# Reshaping a minibinder against a YlbF family regulator

An arginine sits at the edge of this target's helical binding site, its positive charge beside a stretch of phenylalanines, leucines and methionines. The target is a YlbF family regulator from a Syntrophomonadaceae bacterium, possibly just one domain of it, and the binder is a 74-residue, three-helix miniprotein.

Target sequence: MKDRVEIISMAYHLGTTISESEEYQNFQESRSKVMRDADAVALLQEFQEARAEAIKKMEAGQEIPDEEQQYLHDLEERMYNNPLIKGLFDAQEKFSNLMNGVYFALDQAISGGPGCGGSCGDCGSSCF

Starting binder: QFFFFLFLISSSSSARELLLKASYYFSYYTKYFEKKIEELAKSGASKEAVAEVQLDAFLFFFDFRRFIRALARR

A model of the two together, with the target as the first chain:
Amino acid sequence: MKDRVEIISMAYHLGTTISESEEYQNFQESRSKVMRDADAVALLQEFQEARAEAIKKMEAGQEIPDEEQQYLHDLEERMYNNPLIKGLFDAQEKFSNLMNGVYFALDQAISGGPGCGGSCGDCGSSCF
Amino acid sequence: QFFFFLFLISSSSSARELLLKASYYFSYYTKYFEKKIEELAKSGASKEAVAEVQLDAFLFFFDFRRFIRALARR
């Protein structure tokens, strides 16, 4: 029988192991590369500010003008064309896949699920 | 981060319940990031500190969009 302190200790150890993973380290390195690039930071800030304004209009029941919608789409295209930002998106996806695997394993262990074959990366539709 | 997607899936009994929970989660963290950015700017935090939170907000948005698009394929 496991007490609460032991469960939390094991969770902390899992967290330190995750932080040492290639996925986490590549994600953090990619994040640092973007933060050191003024053009990438400026583009991300421009997009975040435009998106925040559009969300505020939607929450107030206002329409988003077509020109503003096109501006947001143009900003997104520019972000995907920036190699540092694209690299960061790719690294985030790989880290998210690792974390999804971690949560899947936890859920299977708690629920007493069907066994060791439940990689979400290989069987996304069945995990869904 | 948005790595709780599987938790949301496993805790939801229907696609409708999953979408409602995902919508609440998105709204909560969108407001959290907006408030945090605003508070940092008002407190005189460096532009670099504000930009880091803006990047985290952006990464959350992008990860959430991937999750929602994966749901729509079903």

All structures and changes in binding here come from computation, not experiment. Each trial makes several swaps in the reference, meaning the best design so far. Residues belong to the binder unless marked as the target's.

## Trial 1: tyrosine in place of Phe3, histidine in place of Phe62, isoleucine in place of Leu71

Predicted binding is essentially unchanged. On the third helix, His62 still rests on target Phe89 and hydrogen-bonds to target Tyr80 instead of packing against it, so a polar ring seems acceptable here. On the first helix, Tyr3 keeps target Met99 but loses target Tyr103. Position 71 makes no lasting contact either way.

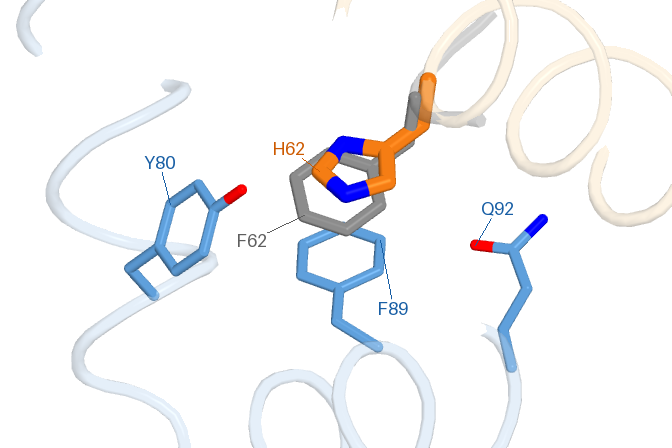
Histidine in place of Phe62 near target Tyr80, Phe89 and Gln92, with the old side chain gray, the new one orange and target residues blue. Here and below, any dashes link polar atoms that lie close in one sampled model; the discussion ignores those that don't recur across predictions.

## Trial 2: glutamate in place of Asp56, asparagine in place of Arg65, leucine in place of Arg74

The predicted effect is negative, and the binder's placement becomes uncertain. In the reference, Asp56 forms a salt bridge with target Arg31, Arg65 forms another with target Glu76, and Arg74 hydrogen-bonds to the backbone of target Gly124 and Ser125. Glutamate keeps its charge, so losing the arginines is a plausible, though unisolated, cause.

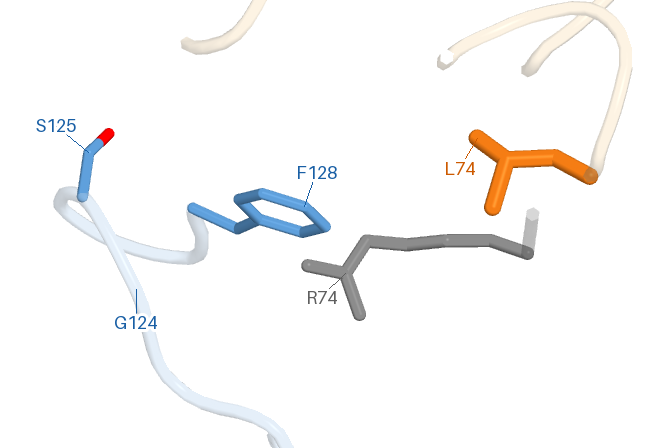
Leucine in place of Arg74, with target Gly124, Ser125 and Phe128.

## Trial 3: glutamate in place of Asp63, isoleucine in place of Ala70 and Leu71

These swaps leave predicted binding about level. The longer Glu63 preserves the hydrogen bond to target Ser96 while giving up packing on target Gln92. Neither isoleucine settles against the target, which suggests this end of the third helix contributes little.

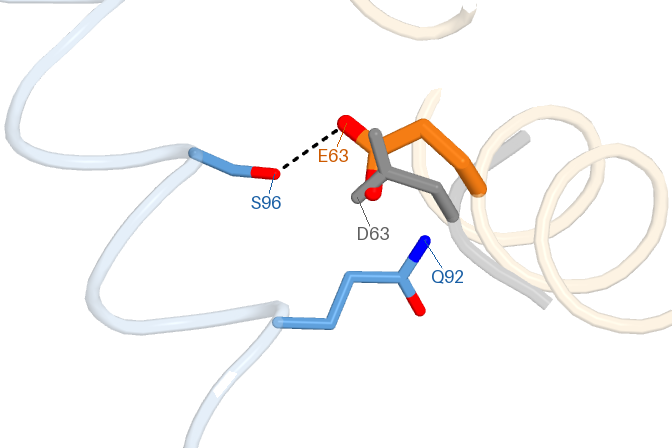
Glutamate in place of Asp63, beside target Gln92 and Ser96.

## Trial 4: tryptophan in place of Phe4, isoleucine in place of Leu55, tyrosine in place of Asp56

This set is predicted to diminish binding, and no reliable complex emerges. Phe4 only grazes target Tyr103, but Leu55 nestles against target Arg31, Met35 and Leu88, with Asp56 pairing with the same arginine. Isoleucine branches closer to the backbone and tyrosine brings bulk without charge, so either could upset that corner.

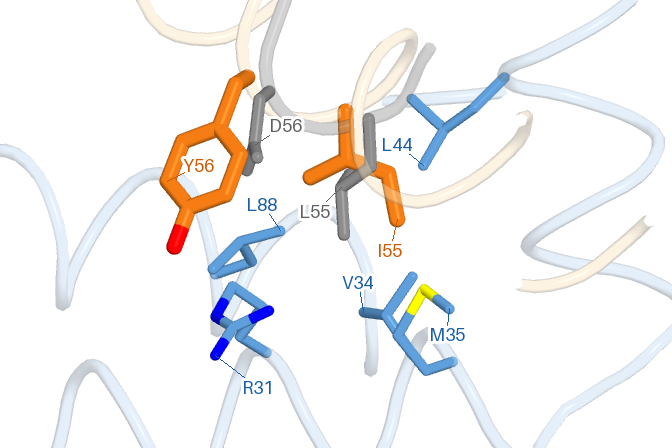
Isoleucine in place of Leu55 and tyrosine in place of Asp56, near target Arg31, Met35 and Leu88.

## Trial 5: tyrosine in place of Phe7, valine in place of Phe58, asparagine in place of Phe62

The combination is predicted to boost binding greatly, and it becomes the reference. Val58 retains the old ring's packing on target Leu44, Phe47 and Phe89, trading target Met79 for Gln48. Asn62 stays against target Phe89 and hydrogen-bonds to target Tyr80 and Gln92. Tyr7 has no stable partner in this model.

Nearby, Gln54 gains hydrogen bonds to target Gln48 and Glu49. Removing two bulky rings may let the third helix seat better, although no single swap can take the credit.

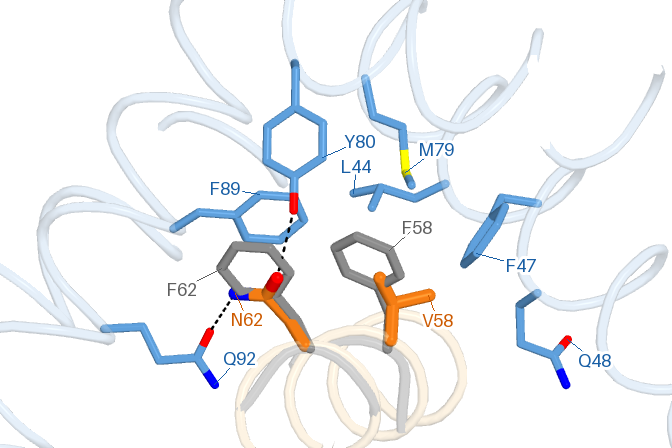
Valine in place of Phe58 and asparagine in place of Phe62, among target Leu44, Phe47, Tyr80, Phe89 and Gln92.

## Trial 6: lysine in place of Glu34, asparagine in place of Gln54, leucine in place of Ala57

Here the predicted effect is strongly negative. Asn54 still touches target Gln48 but loses glutamine's hydrogen bonds to target Gln45, Gln48 and Glu49, probably because it is too short. Leu57 packs on target Gln48, while Val58 loses that contact. Lys34 removes a like-charge encounter with target Glu59, evidently without compensating.

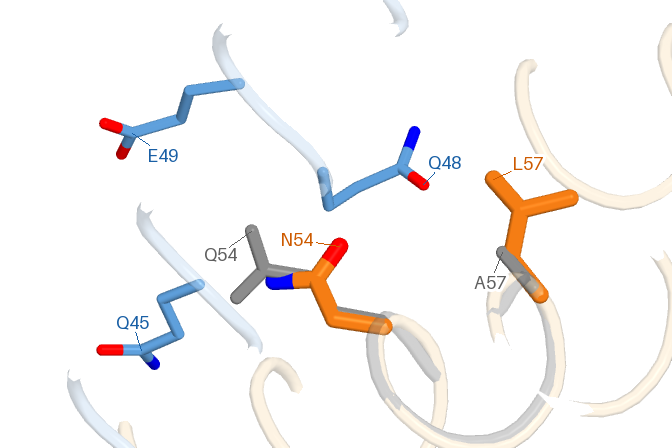
Asparagine in place of Gln54 and leucine in place of Ala57, facing target Gln45, Gln48 and Glu49.

## Trial 7: asparagine in place of Lys31, serine in place of Val58, valine in place of Arg65

The trio is predicted to diminish binding, and the binder shifts on the target. Small, polar Ser58 only skims target Leu44 and Phe89, where valine packs. Val65 cannot reproduce arginine's salt bridge to target Glu76 or its hydrogen bond to target Tyr80. Both losses probably outweigh that of Lys31, which scarcely reaches target Glu59.

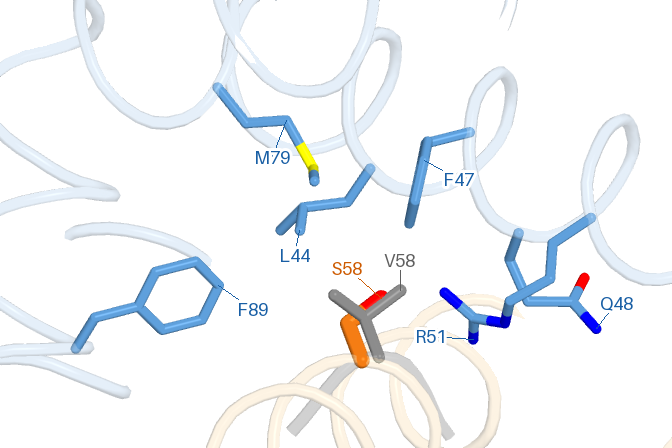
Serine in place of Val58, with target Leu44, Phe47 and Phe89.

## Trial 8: isoleucine in place of Leu59 and Asp63, proline in place of Arg66

The effect on predicted binding is negative. Ile59 holds target Phe27 and Leu88 but loses leucine's contacts with target Phe89 and Gln92. Ile63 drops the hydrogen bond to target Ser96, and Pro66 leaves target Glu93. Proline also lacks the backbone hydrogen that a helix relies on, so distortion may contribute.

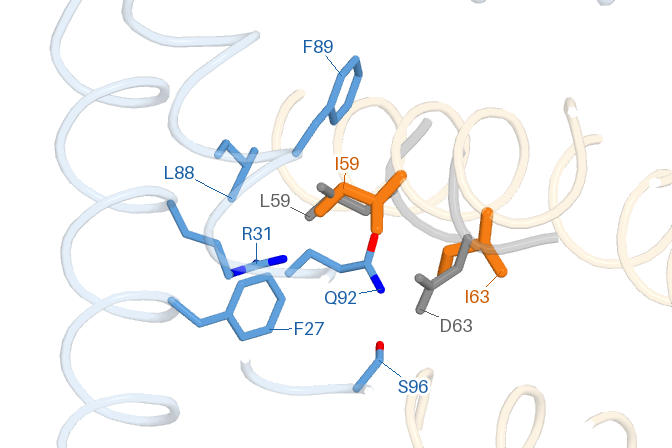
Isoleucine in place of Leu59 and Asp63, near target Phe27, Leu88, Phe89, Gln92 and Ser96.

## Trial 9: tyrosine in place of Phe4, lysine in place of Ala41, leucine in place of Phe60

Together these are predicted to boost binding, and the variant takes over as the reference. Tyr4 packs on target Tyr103, where phenylalanine had no steady hold. From the second helix, Lys41 reaches target Glu49 to form a salt bridge that alanine cannot offer. Leu60 gives up only a faint touch on target Gln92.

Tyr7 now engages target Asn100 as well. Better seating of the first helix and the new charge pair could both contribute.

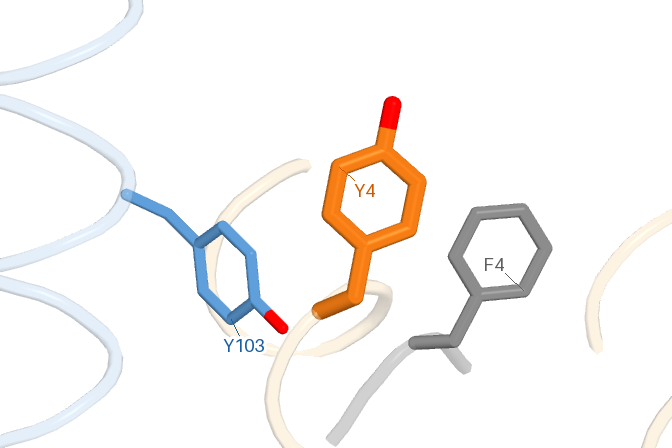
Tyrosine in place of Phe4 beside target Tyr103, with the old binder superimposed on the new pose.

## Trial 10: lysine in place of Ala15, isoleucine in place of Leu19, leucine in place of Phe61

No clear change in binding is predicted. Leu61 keeps the packing on target Phe47 and Arg51 and loses target Glu76, so an aromatic ring looks optional. Positions 15 and 19 stay out of the interface.

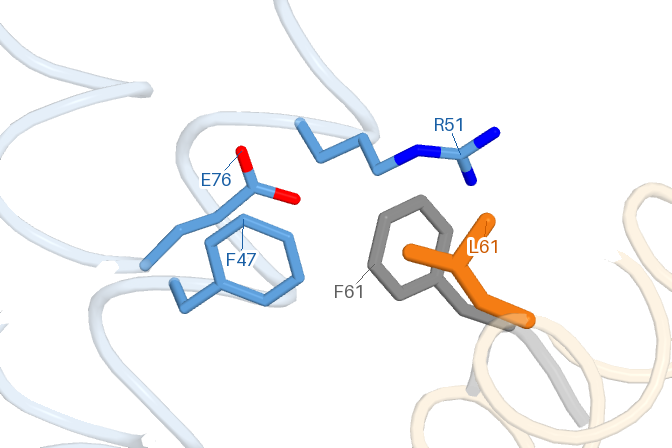
Leucine in place of Phe61, with target Phe47, Arg51 and Glu76.

## Trial 11: asparagine in place of Leu6, histidine in place of Leu59, threonine in place of Arg66

The predicted effect is neutral. Asn6 turns glancing contacts into hydrogen bonds with target Ser96 and Asn100. His59 still packs on target Phe27, Leu88 and Gln92 and adds a hydrogen bond to target Arg31. However, Thr66 forfeits the salt bridge with target Glu93, and Tyr4 leaves target Tyr103, so gains and losses may cancel.

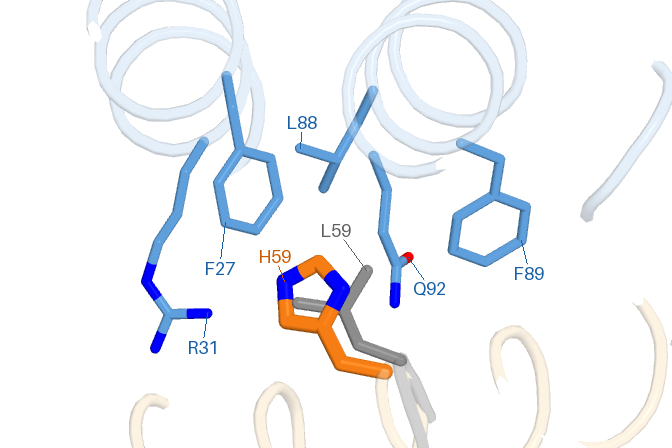
Histidine in place of Leu59, among target Phe27, Arg31, Leu88 and Gln92.

## Trial 12: aspartate in place of Tyr4, glutamate in place of Leu55, glutamine in place of Leu59

This trial is predicted to diminish binding sharply, leaving no trustworthy pose. In the reference, the leucines cover target Phe27, Met35, Leu44, Leu88 and Phe89, and Tyr4 rests on target Tyr103. Since position 59 accepts polar histidine, polarity there is an incomplete explanation. Burying a charge at 55 and stripping several packing groups at once are likelier causes.

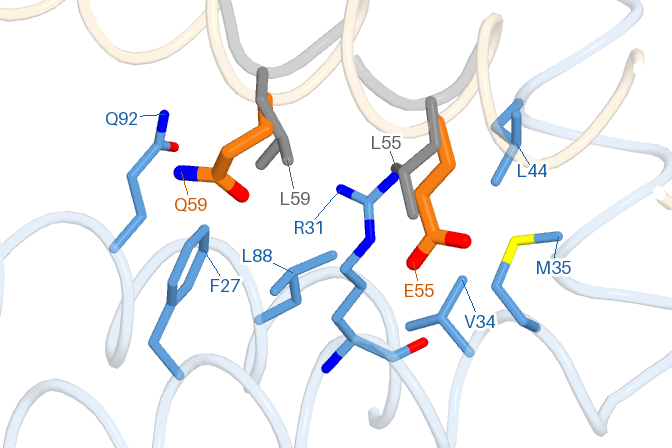
Glutamate in place of Leu55 and glutamine in place of Leu59, overlaid on the earlier pose near target Phe27, Met35, Leu44 and Leu88.

## Trial 13: tyrosine in place of Phe26, serine in place of Thr30, histidine in place of Asn62

Predicted binding holds steady. Tyr26 adds a hydrogen bond to its packing on target Arg51, while Ser30 sheds only marginal contacts. His62 keeps target Tyr80 and Phe89 and switches a hydrogen bond from target Gln92 to Glu93, apparently an even exchange.

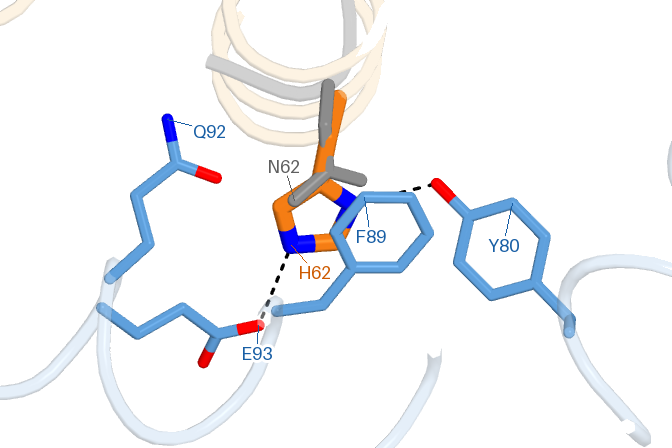
Histidine in place of Asn62, with target Tyr80, Phe89, Gln92 and Glu93.

## Trial 14: aspartate in place of Glu34, threonine in place of Asp56, leucine in place of Asp63

Little difference in binding is predicted. Asp34 stays on target Ala52 and adds a hydrogen bond to target Gln48. Thr56 replaces the salt bridge to target Arg31 with a hydrogen bond, and Leu63 packs on target Gln92 without aspartate's hydrogen bond. Neither 56 nor 63 seems to require a charge.

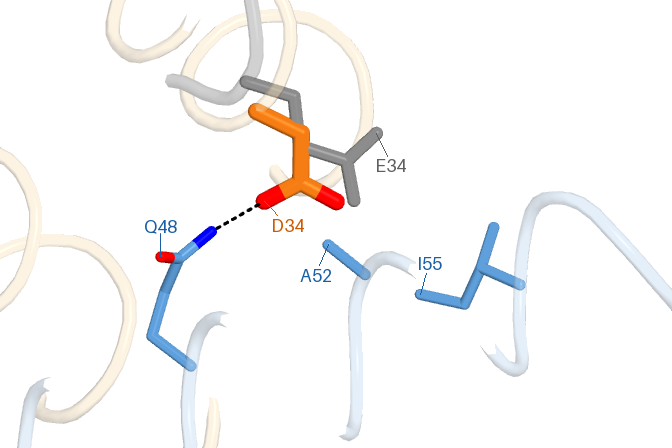
Aspartate in place of Glu34, near target Gln48, Ala52 and Ile55.

## Trial 15: methionine in place of Phe3, leucine in place of Phe61, glutamate in place of Asp63

The variant roughly matches the reference in predicted binding. Met3 retains target Phe95 and Ser96 but loses target Met99 and Tyr103. Leu61 again holds target Phe47 and Arg51, and Glu63 hydrogen-bonds to target Ser96 instead of Gln92. Tyr7 also loses its bonds to target Asn100 and Asp107, and the contacts do not explain why this costs so little.

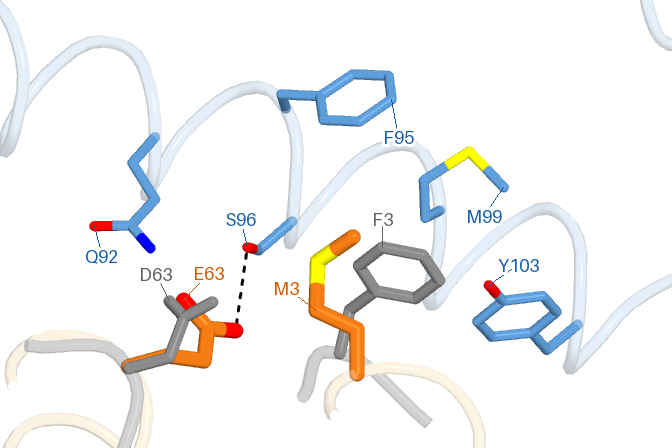
Methionine in place of Phe3 and glutamate in place of Asp63, with target Gln92, Phe95, Ser96, Met99 and Tyr103.

## Trial 16: leucine in place of Phe3, alanine in place of Tyr7, proline in place of Asp63

A large negative effect is predicted. Ala7 loses all of tyrosine's contacts with target Asn100, Tyr103, Phe104 and Asp107, while Leu3 keeps only target Met99 and Tyr103. Pro63 still touches target Gln92 but without a hydrogen bond. Because positions 3 and 63 tolerate other swaps, the missing ring at 7 and a proline within the helix are the main suspects.

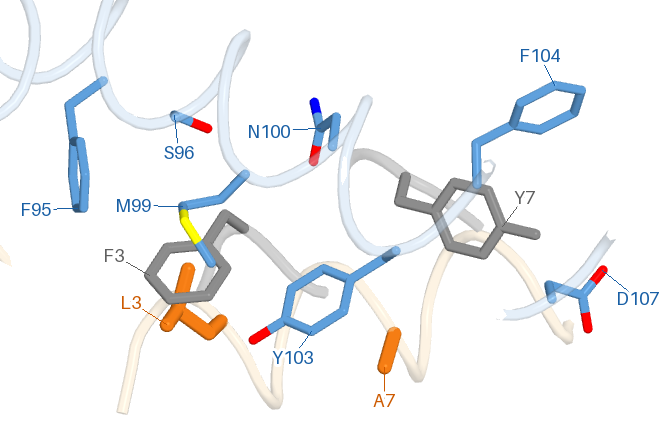
Leucine in place of Phe3 and alanine in place of Tyr7, facing target Phe95, Met99, Asn100, Tyr103, Phe104 and Asp107.

## Trial 17: isoleucine in place of Leu6, lysine in place of Glu38, leucine in place of Glu52

Binding is predicted to stay much the same. Leu52 loses glutamate's salt bridge and backbone hydrogen bond with target Arg31 but still packs on target Met35, suggesting that this charge pair is dispensable. Ile6 settles on target Asn100, and Lys38 gives up a slight brush with target Lys56.

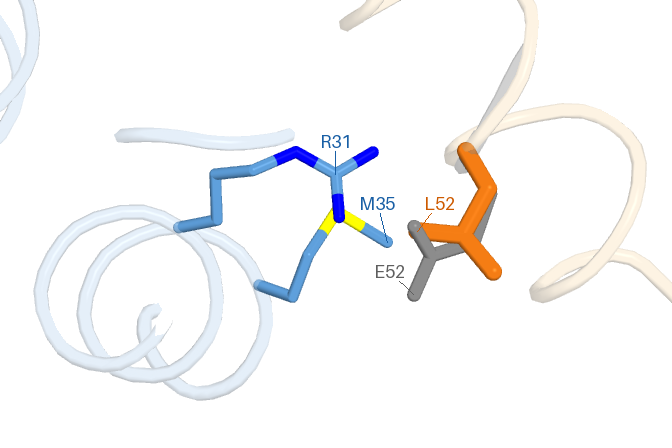
Leucine in place of Glu52, beside target Arg31 and Met35.

## Trial 18: aspartate in place of Ser10, glutamine in place of Glu52, glycine in place of Asn62

The predicted effect is negligible. Gln52 hydrogen-bonds to target Arg31 and keeps target Met35, while position 10 remains without a partner. Gly62 loses asparagine's hydrogen bonds to target Tyr80 and Gln92, though Arg66 picks up the latter. Those bonds therefore seem unlikely to explain the gain in trial 5 by themselves.

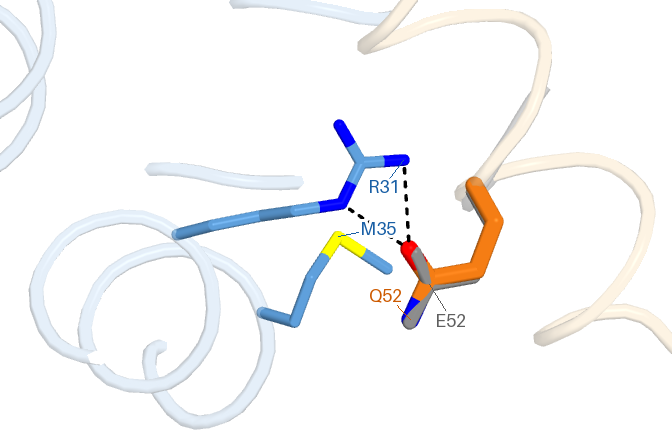
Glutamine in place of Glu52, beside target Arg31 and Met35.

## Trial 19: histidine in place of Leu6, glycine in place of Phe26, leucine in place of Gln54

These swaps are predicted to diminish binding substantially. Leu54 packs on target Leu44, Gln45 and Gln48 but cannot supply glutamine's hydrogen bonds, echoing the loss in trial 6. Gly26 surrenders most contact with target Arg51 and may loosen the second helix. His6 meets target Tyr103 as Tyr4 leaves it, so the damage may be shared.

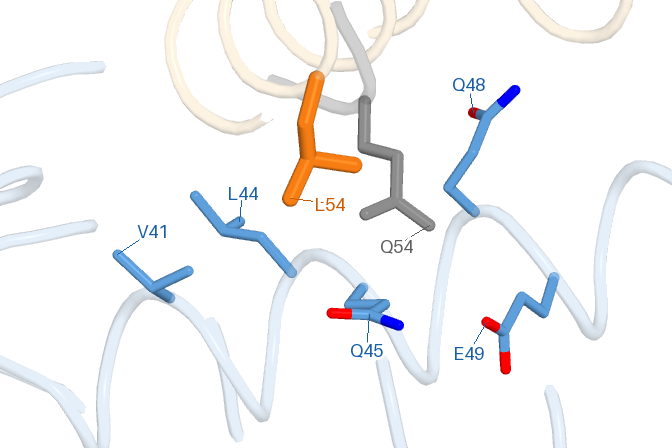
Leucine in place of Gln54, with target Leu44, Gln45, Gln48 and Glu49.

## The resulting design

The best design overall comes from trial 9 and carries the swaps from trial 5: its new residues are Tyr4, Tyr7, Lys41, Val58, Leu60 and Asn62. Its interface is modelled with confidence, and its predicted binding is far better than the starting binder's.

Final binder: QFFYFLYLISSSSSARELLLKASYYFSYYTKYFEKKIEELKKSGASKEAVAEVQLDAVLLFNDFRRFIRALARR

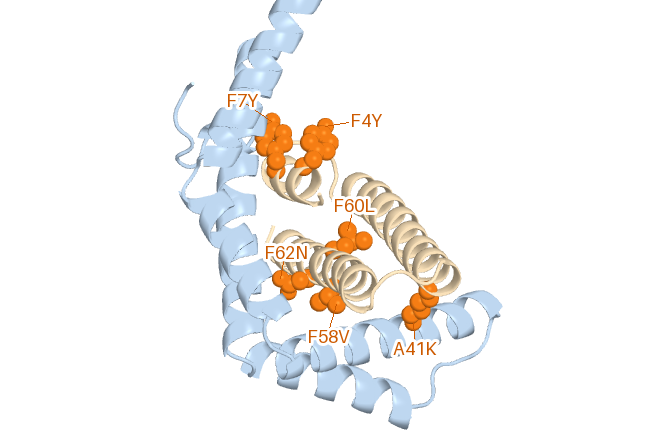
The final complex, with the target pale blue, the binder pale orange and side chains that differ from the start as orange spheres.

## What this target wants from a binder

The predictions favor a third helix that lays Leu55, Val58 and Leu59 on the target's hydrophobic surface around Phe27, Met35, Leu88 and Phe89. Position 58 appears to suit a compact nonpolar side chain, while 59 also accepts histidine and 61 takes phenylalanine or leucine. Around this core, they favor Gln54 for target Gln45, Gln48 and Glu49, and Arg65 for target Glu76. Every variant replacing either fares worse, though always alongside other swaps.

The favored design also places Tyr4 and Tyr7 against target Tyr103 and Lys41 opposite target Glu49. Positions 52, 62 and 63 are permissive, and 56 accepts threonine, so the salt bridges to target Arg31 look individually replaceable. The predictions argue against proline in the third helix, charge or branching near the backbone at 55, serine at 58, and cutting the rings at 7 or 26 down to alanine or glycine.